A proline in a loop, surrounded by several binder side chains, is the most distinctive residue of this site on an ImmA/IrrE family metallo-endopeptidase from Microbacteriaceae. The binder is a nanobody. All structures and binding effects here come from modelling, and none is an experimental finding.

Target sequence: MHAELLDLPIIFRDDLPDPEMVACYSDEHEAVFVRSNLHAAVERCAIAHEIVHFEHSDVGTNDLQEERADRIAARRLIRPSRLEHLSITTEDPAVFALELNVTEKIMRVYMRMIRQGRIRRYG

Starting nanobody: QVQLVESGGGLVQAGGSLRLSCAASGFTFKPPIMAWYRQAPGKEREWVAAIEVFRGSTKYADSVKGRFTISRDNAKNTVYLQMNSLKPEDTAVYYCYVLTLRSYWGQGTQVTVSA

Backbone model:
């Protein structure tokens, strides 16, 4: 996993205060805090998202930074050749998300990039 | 010896405002998350607002969104909760919460909103 290549510890916990907060980065502890007992796809996408903020030293609440983090996470998590293979038999984003072990949100971000010409569609 | 000291609670009429403060001391580093919770009599403690220190992002429970503002004073290591347009339903003990590798709670400050 990309976090392991960065030597970035992932610490699971159940005491994150905001119910919608699934992960956050702690600069002081040089670690990512992740809510325990997440569905695997949610966990995987949340970690990838926080790694992008870490790599870019993102500060503040900013929709553009959130959108960039989602785009980069989606590019890292979704292999074009696997999506191409699945697309032969379906066009359903929910099926893609399940098969590729990502959230529907991240899958839709990836597909939006294809429609916008940022990523070439295979197949 | 970590200490969280809340202040600023009290009695206020509906529609009024209060500003709660939580002074955090004894930390050797800035906590990554600081938050406010509240607990009304006979109810479970509920999350109100949080600030993520690294990114500076703020989040709010739906019941207080638009009325409450969480902020932090970097120089004083203090978190604030500005509470505007208070309703009787906001009556509760408000707790400061700090999350590091451990979780820490303040002793609470009473907020009472009268009709």
């Amino acid at each position: 996993m990309h976090a392991e290549l960065l030597d970035l510890p992932i610490i699971f916990r159940d005491d994150l205060p905001d119910p919608e907060m699934v992960a956050c980065y702690s600069d002081e502890h040089e670690a990512v805090f992740v809510r325990s007992n997440l569905h695997a796809a949610v966990e995987r996408c949340a970690i990838a998202h926080e790694i992008v903020h870490f790599e870019h030293s993102d500060v503040g609440t900013n929709d553009l930074q959130e959108e960039r983090a989602d785009r980069i996470a989606a590019r890292r998590l979704i292999r074009p050749s696997r999506l191409e293979h699945l697309s032969i038999t379906t066009e359903d984003p929910a099926v893609f998300a399940l098969e590729l072990n990502v959230t529907e949100k991240i899958m839709r971000v990836y597909m939006r990039m294809i429609r916008q010409g940022r990523i070439r569609r295979y197949g | 010896q970590v200490q969280l000291v809340e202040s600023g609670g009290g009695l206020v009429q509906a529609g009024g405002s209060l500003r709660l403060s939580c002074a955090a001391s004894g930390f050797t580093f800035k906590p990554p998350i600081m938050a406010w919770y509240r607990q009304a009599p006979g109810k479970e403690r509920e999350w109100v607002a949080a600030i993520e220190v690294f990114r500076g992002s703020t989040k709010y429970a739906d019941s207080v969104k638009g009325r409450f503002t969480i902020s932090r004073d970097n120089a004083k290591n203090t978190v604030y909760l500005q509470m505007n347009s208070l309703k009787p339903e906001d009556t509760a003990v408000y707790y400061c919460y700090v999350l590091t590798l451990r979780s820490y709670w303040g002793q609470g400050t009473q907020v009472t909103v009268s009709a």

Numbering runs sequentially along each chain and follows no antibody scheme. The proline is target P17, in a loop running from D15 to M21, and the site also takes in target strand residues R13, C24 and F33 and the loop pair E28 and H29. Every edit is in the nanobody, and each round is compared with the reference, the best design so far.

## Round 1

What happens with S57Y in CDR2 and L101G in CDR3?

Result: Predicted affinity decreases sharply. In the reference, S57 lies against target T61, and L101 against target H29 and F33. Glycine removes the side chain covering those rings, while tyrosine adds bulk. The variant has no reliable pose, so either edit could be responsible.

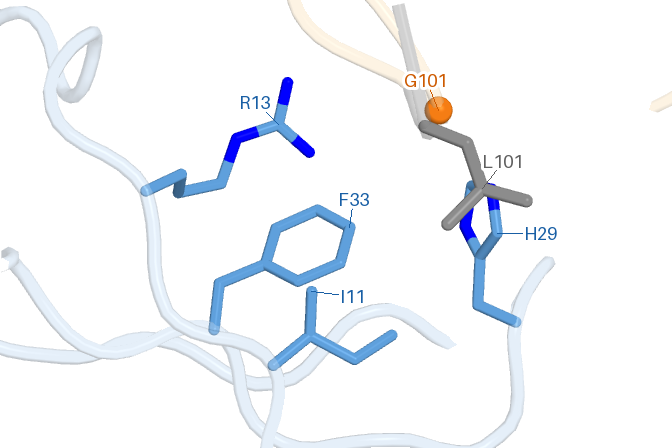
L101G near target I11, R13, H29 and F33, with the old side chain gray, the new one orange and target residues blue. Dashes in these pictures mark polar contacts in a single prediction; a bond that most other predictions lack is treated as absent in the text.

## Round 2

How do F54L, S57N and L99S fare?

Result: The design ranks far lower and cannot be placed with confidence. Binder F54 had rested on target Y25 and D27, S57 on target T61, and L99 on target R13 and L16. Shrinking both F54 and L99 plausibly leaves too little nonpolar contact.

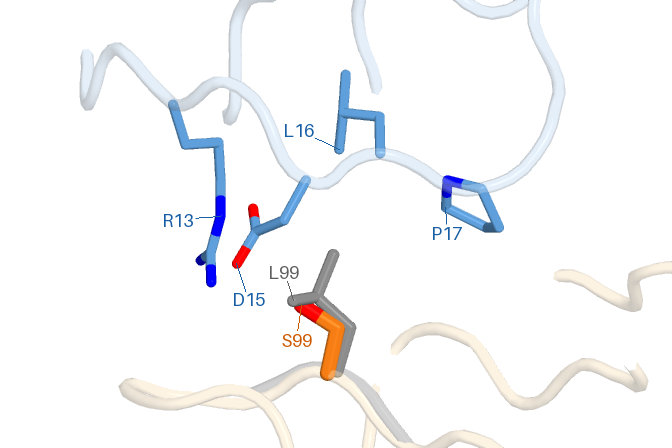
L99S laid onto the earlier pose, with target R13, D15, L16 and P17.

## Round 3

What follows from L99I, L101Y and R102Q, all in CDR3?

Result: The predicted effect is negative. Binder R102 only grazed target R13, so the reshaped leucines are likelier causes: isoleucine branches nearer the backbone, and tyrosine needs more room beside target H29 and F33. An uncertain pose leaves this unconfirmed.

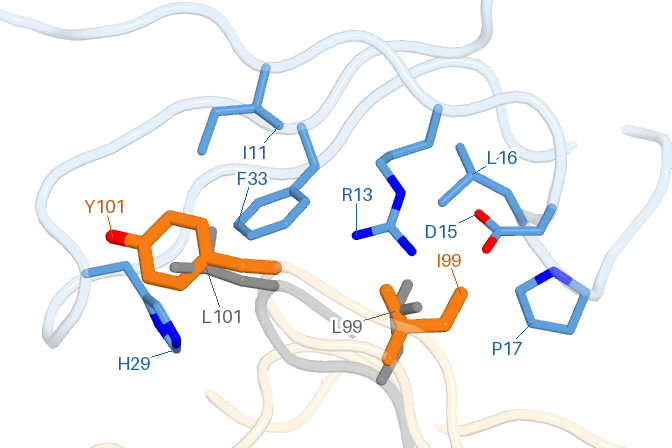
L99I and L101Y among target I11, R13, L16, P17, H29 and F33.

## Round 4

What about I33F, R102M and S103R?

Result: They are predicted to diminish binding greatly, and no dependable pose emerges. Binder I33 had nestled against target P17, M21 and C24, while R102 and S103 hardly reached the target. The new arginine might be repelled by target R13, but the cause is unresolved.

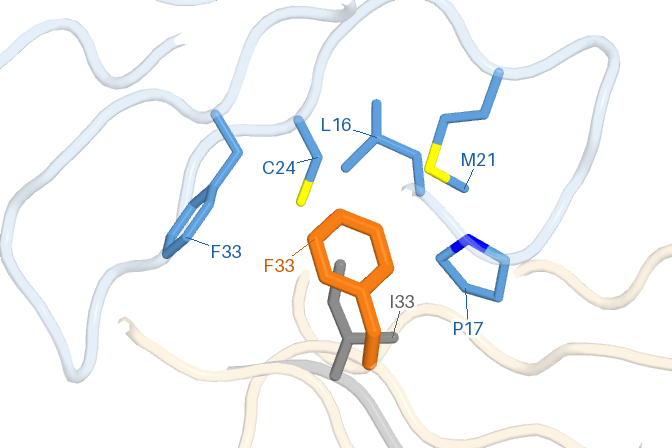
I33F beside target L16, P17, M21, C24 and F33.

## Round 5

Where do F54N, R55T and Y97R leave the design?

Result: It ranks much lower, with its placement in doubt. The edits remove the F54 ring, the salt bridge from R55 to target E66, and the tyrosine that touched target P17 and hydrogen-bonded to the target D15 backbone. Their separate costs are unknown.

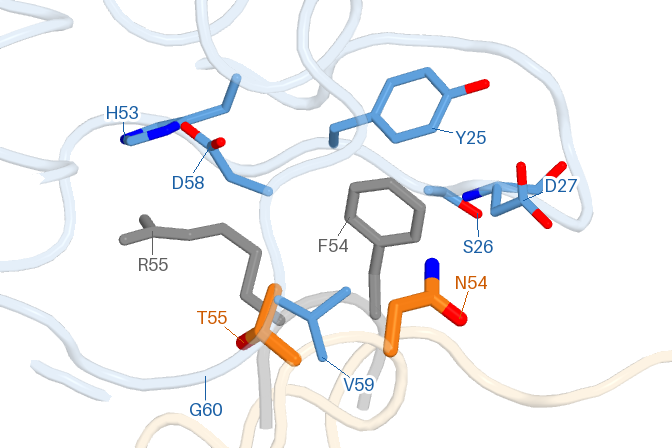
R55T and F54N laid onto the earlier pose, with target Y25, D27, H53 and G60.

## Round 6

What comes of F29V, R55N and T100D?

Result: Predicted affinity increases, and all three edits enter the reference. Binder V29 still meets target E28 and H29. N55 gives up the bonds to target H53 and E66 but keeps the backbone hydrogen bond with target G60, so the salt bridge appears dispensable.

Binder D100 keeps its backbone hydrogen bond to target R13 and adds a hydrogen bond to target H29. A carboxylate suits a histidine partner and may explain the gain, though no edit is tested alone.

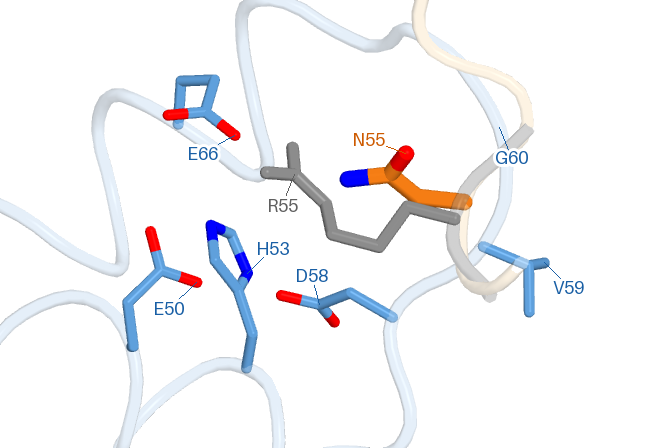
R55N with target E50, H53, G60 and E66.

## Round 7

How does the new reference take T58G, D100N and L101T?

Result: The predicted effect is strongly negative, with no trustworthy pose. Binder T58 barely reached target T61. Asparagine removes the charge beside target H29, and threonine offers less nonpolar surface to target H29 and F33. Either may matter, as may the added flexibility of glycine.

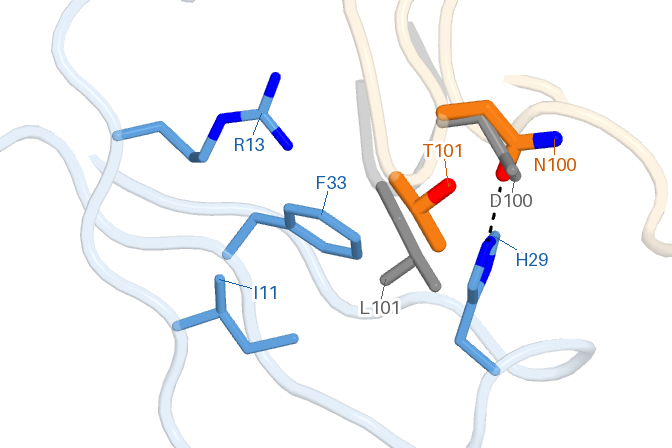
D100N and L101T facing target I11, R13, H29 and F33.

## Round 8

What do P32H, I33V and F54Q do?

Result: Predicted affinity decreases steeply and the pose becomes uncertain. Binder P32 had touched target S26 and F33, I33 the patch around target M21, and F54 target Y25, D27, H53 and D58. Losing a rigid proline or a broad aromatic face could account for this.

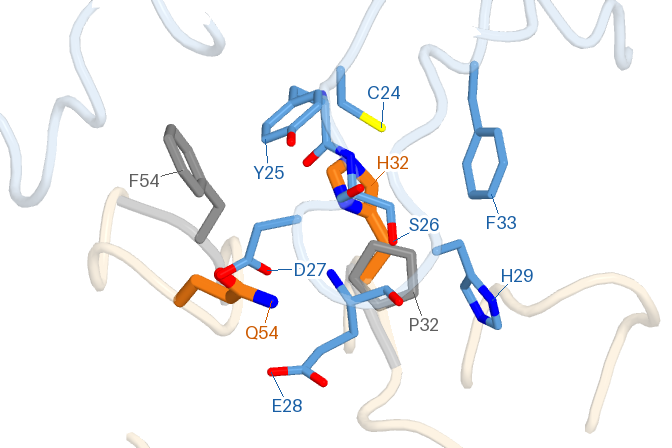
F54Q and P32H laid onto the earlier pose, with target Y25, S26, D27 and F33.

## Round 9

What if F54E and L101D go in?

Result: The variant ranks far lower and has no convincing placement. Glutamate would bring negative charge near target D27 and D58, and aspartate would put a charge against target F33. Both seem poor substitutes for nonpolar side chains.

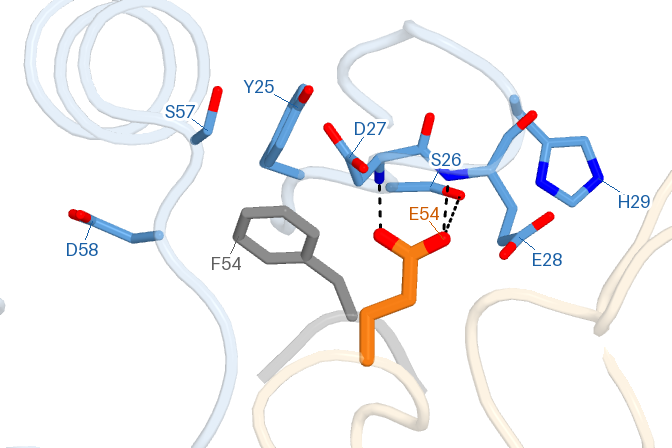
F54E near target Y25, D27, E28 and D58.

## Round 10

How do A50V and Y97K turn out?

Result: The pair is predicted to diminish binding severely. Both binder positions bordered target P17. Valine may crowd it, and lysine would set a charge beside its nonpolar ring, although the pose is too unsure to show either.

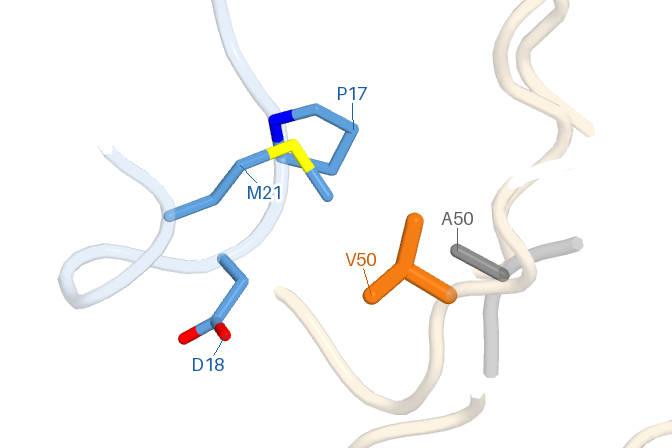
A50V next to target P17, D18 and M21.

## Round 11

What is the effect of E52P and L99R?

Result: Predicted affinity decreases heavily, and no firm pose is found. Binder E52 had lain against target M21 and C24, and L99 against target R13, D15, L16 and F33. Proline could distort CDR2, while arginine would bring like charge close to target R13.

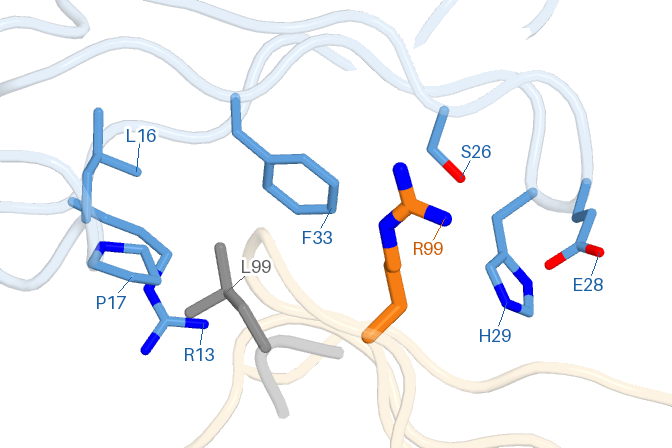
L99R among target R13, L16, P17, H29 and F33.

## Round 12

What happens with V29I, P32L and L101I?

Result: The design ranks much lower, without a credible pose. These binder positions had covered target S26, E28, H29 and F33. All three stay nonpolar, which suggests that shape or loop rigidity matters as well as hydrophobicity.

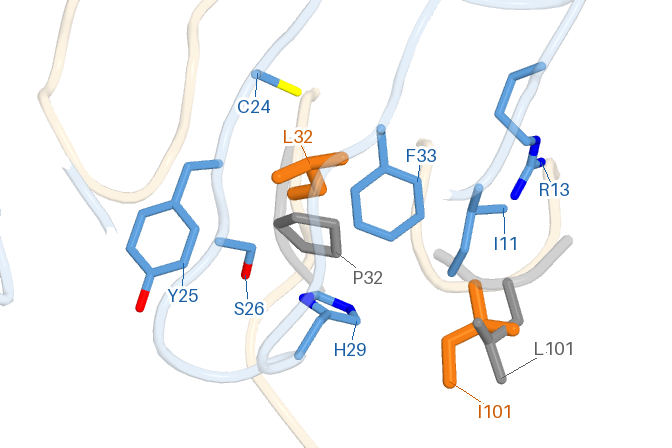
P32L and L101I with target R13, S26, H29 and F33.

## Round 13

How about I33L, K59H and S103I?

Result: The predicted effect is negative. Binder L33 keeps target P17 and M21 but loses C24, and V29 slips off target H29. H59 gains contact with target D18 and M21, while I103 touches target D15 without the serine's hydrogen bond. Losing that bond may outweigh the new packing.

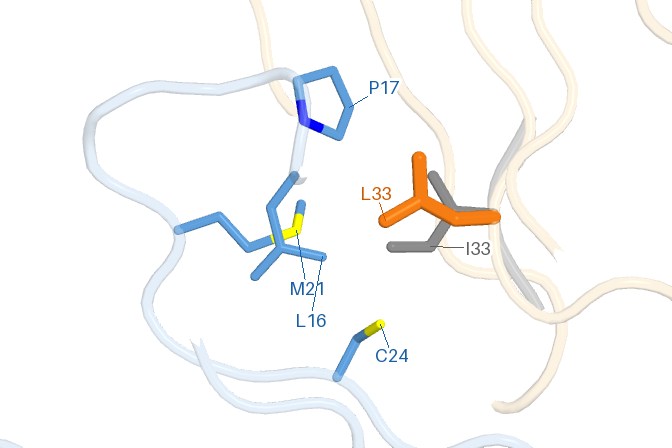
I33L against target L16, P17, M21 and C24.

## Round 14

What do I33V and Y97T bring?

Result: They are predicted to boost binding greatly, and both are carried into the reference. Binder V33 now touches only target M21. T97 stays on target P17 but loses the hydrogen bond to the target D15 backbone.

Nearby, binder Y37 trades packing on target P17 for a hydrogen bond to its backbone, W47 shifts from target P17 to E20, and A50 meets target D18. The smaller side chains may let this loop settle differently. I33V also appeared in round 8, so it is no guarantee of a gain.

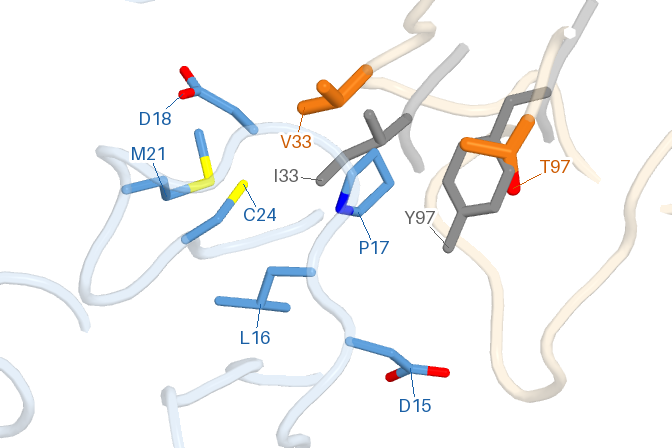
I33V and Y97T around target D15, L16, P17, D18, M21 and C24.

## Round 15

Where do V29T and V33F rank?

Result: Predicted affinity is essentially unchanged, and the reference stays. Binder T29 keeps target E28 and H29, and binder F33 reaches target P17, M21 and C24. Binder Y37 now bonds to the backbone of target L16, and W47 to that of target P17. A ring evidently fits here, so its size alone is unlikely to explain round 4.

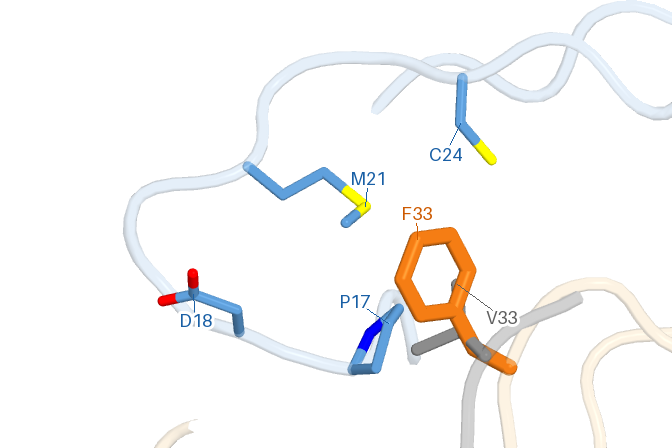
V33F beside target P17, D18, M21 and C24.

## Round 16

What follows from V29F, T97Y and D100S?

Result: The variant ranks far lower. Binder F29 and S100 keep their predecessors' contacts, and Y97 hydrogen-bonds to target D15. However, binder Y37 loses its bond to target P17, and W47 and A50 lose target E20 and D18. The returning tyrosine may undo the loop's fit, though the lost charge at position 100 could also count.

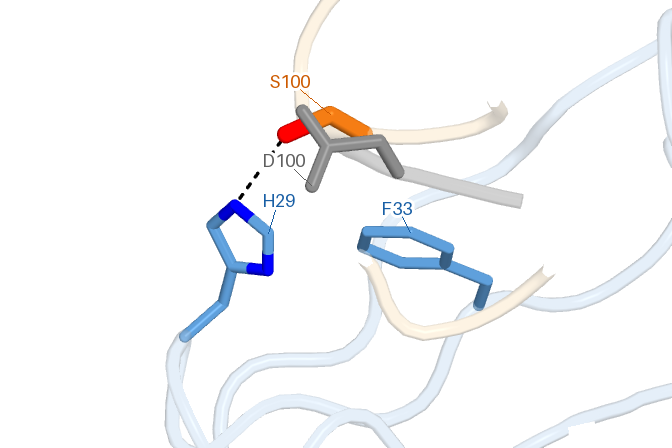
D100S near target H29 and F33.

## Round 17

How do P32G, V33Y and L99M fare?

Result: Predicted affinity decreases greatly. Binder G32, like the proline, only skims the target. Y33 touches target P17 and M21, and M99 keeps target P17, C24 and F33, while binder A35 loses target P17. The loop bonds shift much as in round 15, so contacts explain little, and added flexibility is one possible cause.

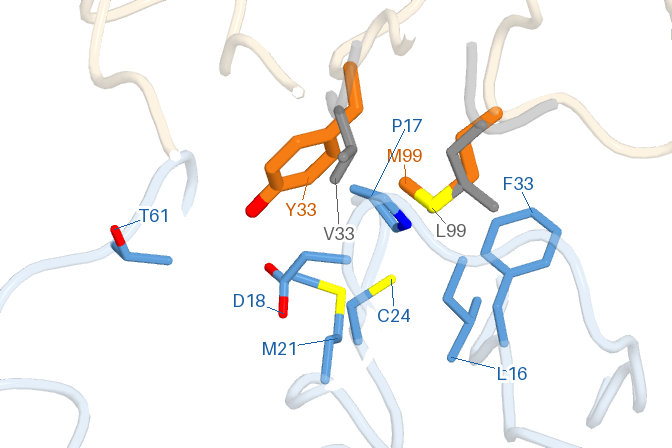
L99M and V33Y with target L16, P17, M21, C24 and F33.

## Round 18

What comes of P32D, F54N and L99A?

Result: The predicted effect is strongly negative, and the pose is unreliable. Binder F54 had covered target E28 and V59, and L99 target P17, C24 and F33. Smaller residues probably leave these surfaces bare, and D32 adds charge near an acidic target loop.

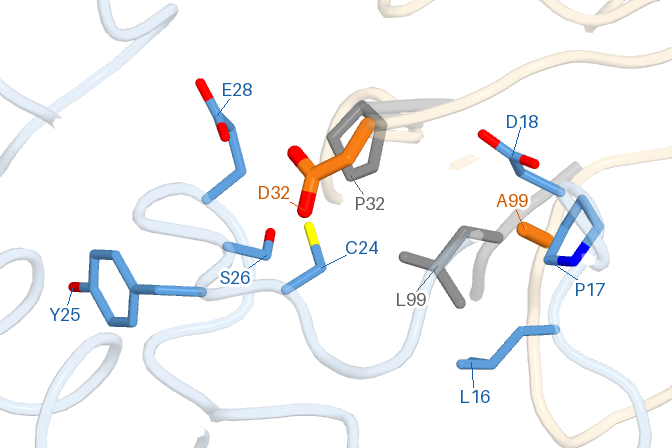
L99A and P32D laid onto the earlier pose, with target L16, P17, C24, S26 and E28.

## Round 19

What happens with F54L, K59N and D100W?

Result: The design ranks far lower and is modelled in a different pose. Binder K59 had formed a salt bridge with target D18, and D100 had bonded to target R13 and H29. Now N59 bonds to target Y122, W100 lies on target I114 and R115, and L54 just brushes target R115. The edits together seem to cost the original site its appeal.

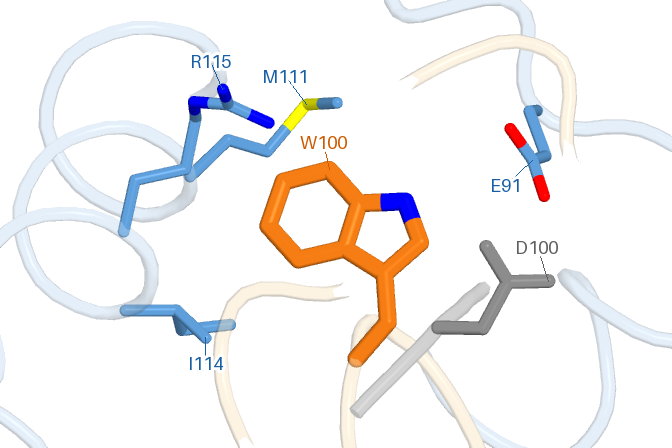
D100W with the old binder laid onto the new pose, near target E91, M111, I114 and R115.

## What the target wants

The best design is that of round 14, carrying F29V, I33V, R55N, Y97T and T100D. It ranks far higher than the start, and its predicted interface is moderately confident.

Final nanobody: QVQLVESGGGLVQAGGSLRLSCAASGFTVKPPVMAWYRQAPGKEREWVAAIEVFNGSTKYADSVKGRFTISRDNAKNTVYLQMNSLKPEDTAVYYCTVLDLRSYWGQGTQVTVSA

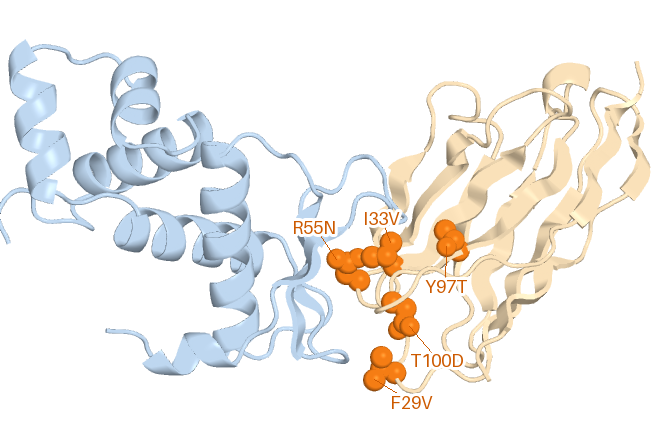
The final complex, with the target pale blue, the binder pale orange and side chains that differ from the start as orange spheres.

Because edits always came in groups, preferences at single positions are inferences. Around the target P17 loop, the predictions favor small binder residues at A35, A50 and T97, with Y37 bonding to the loop's backbone, W47 alongside and K59 pairing with target D18. Binder position 33 accepts valine or phenylalanine against target M21.

They also favor binder L99 and L101 over target F33 and its neighbours, aromatic F54 by target E28 and V59, and proline at binder position 32. Every variant replacing one of these ranks lower. Binder V29 suffices beside target E28 and H29, while polar D100 and S103 supply hydrogen bonds to target R13, H29 and D15, and N55 to the target T61 backbone.

The predictions disfavor charges on these nonpolar patches, shrinking or reshaping the two leucines, and long or bulky side chains at binder position 97.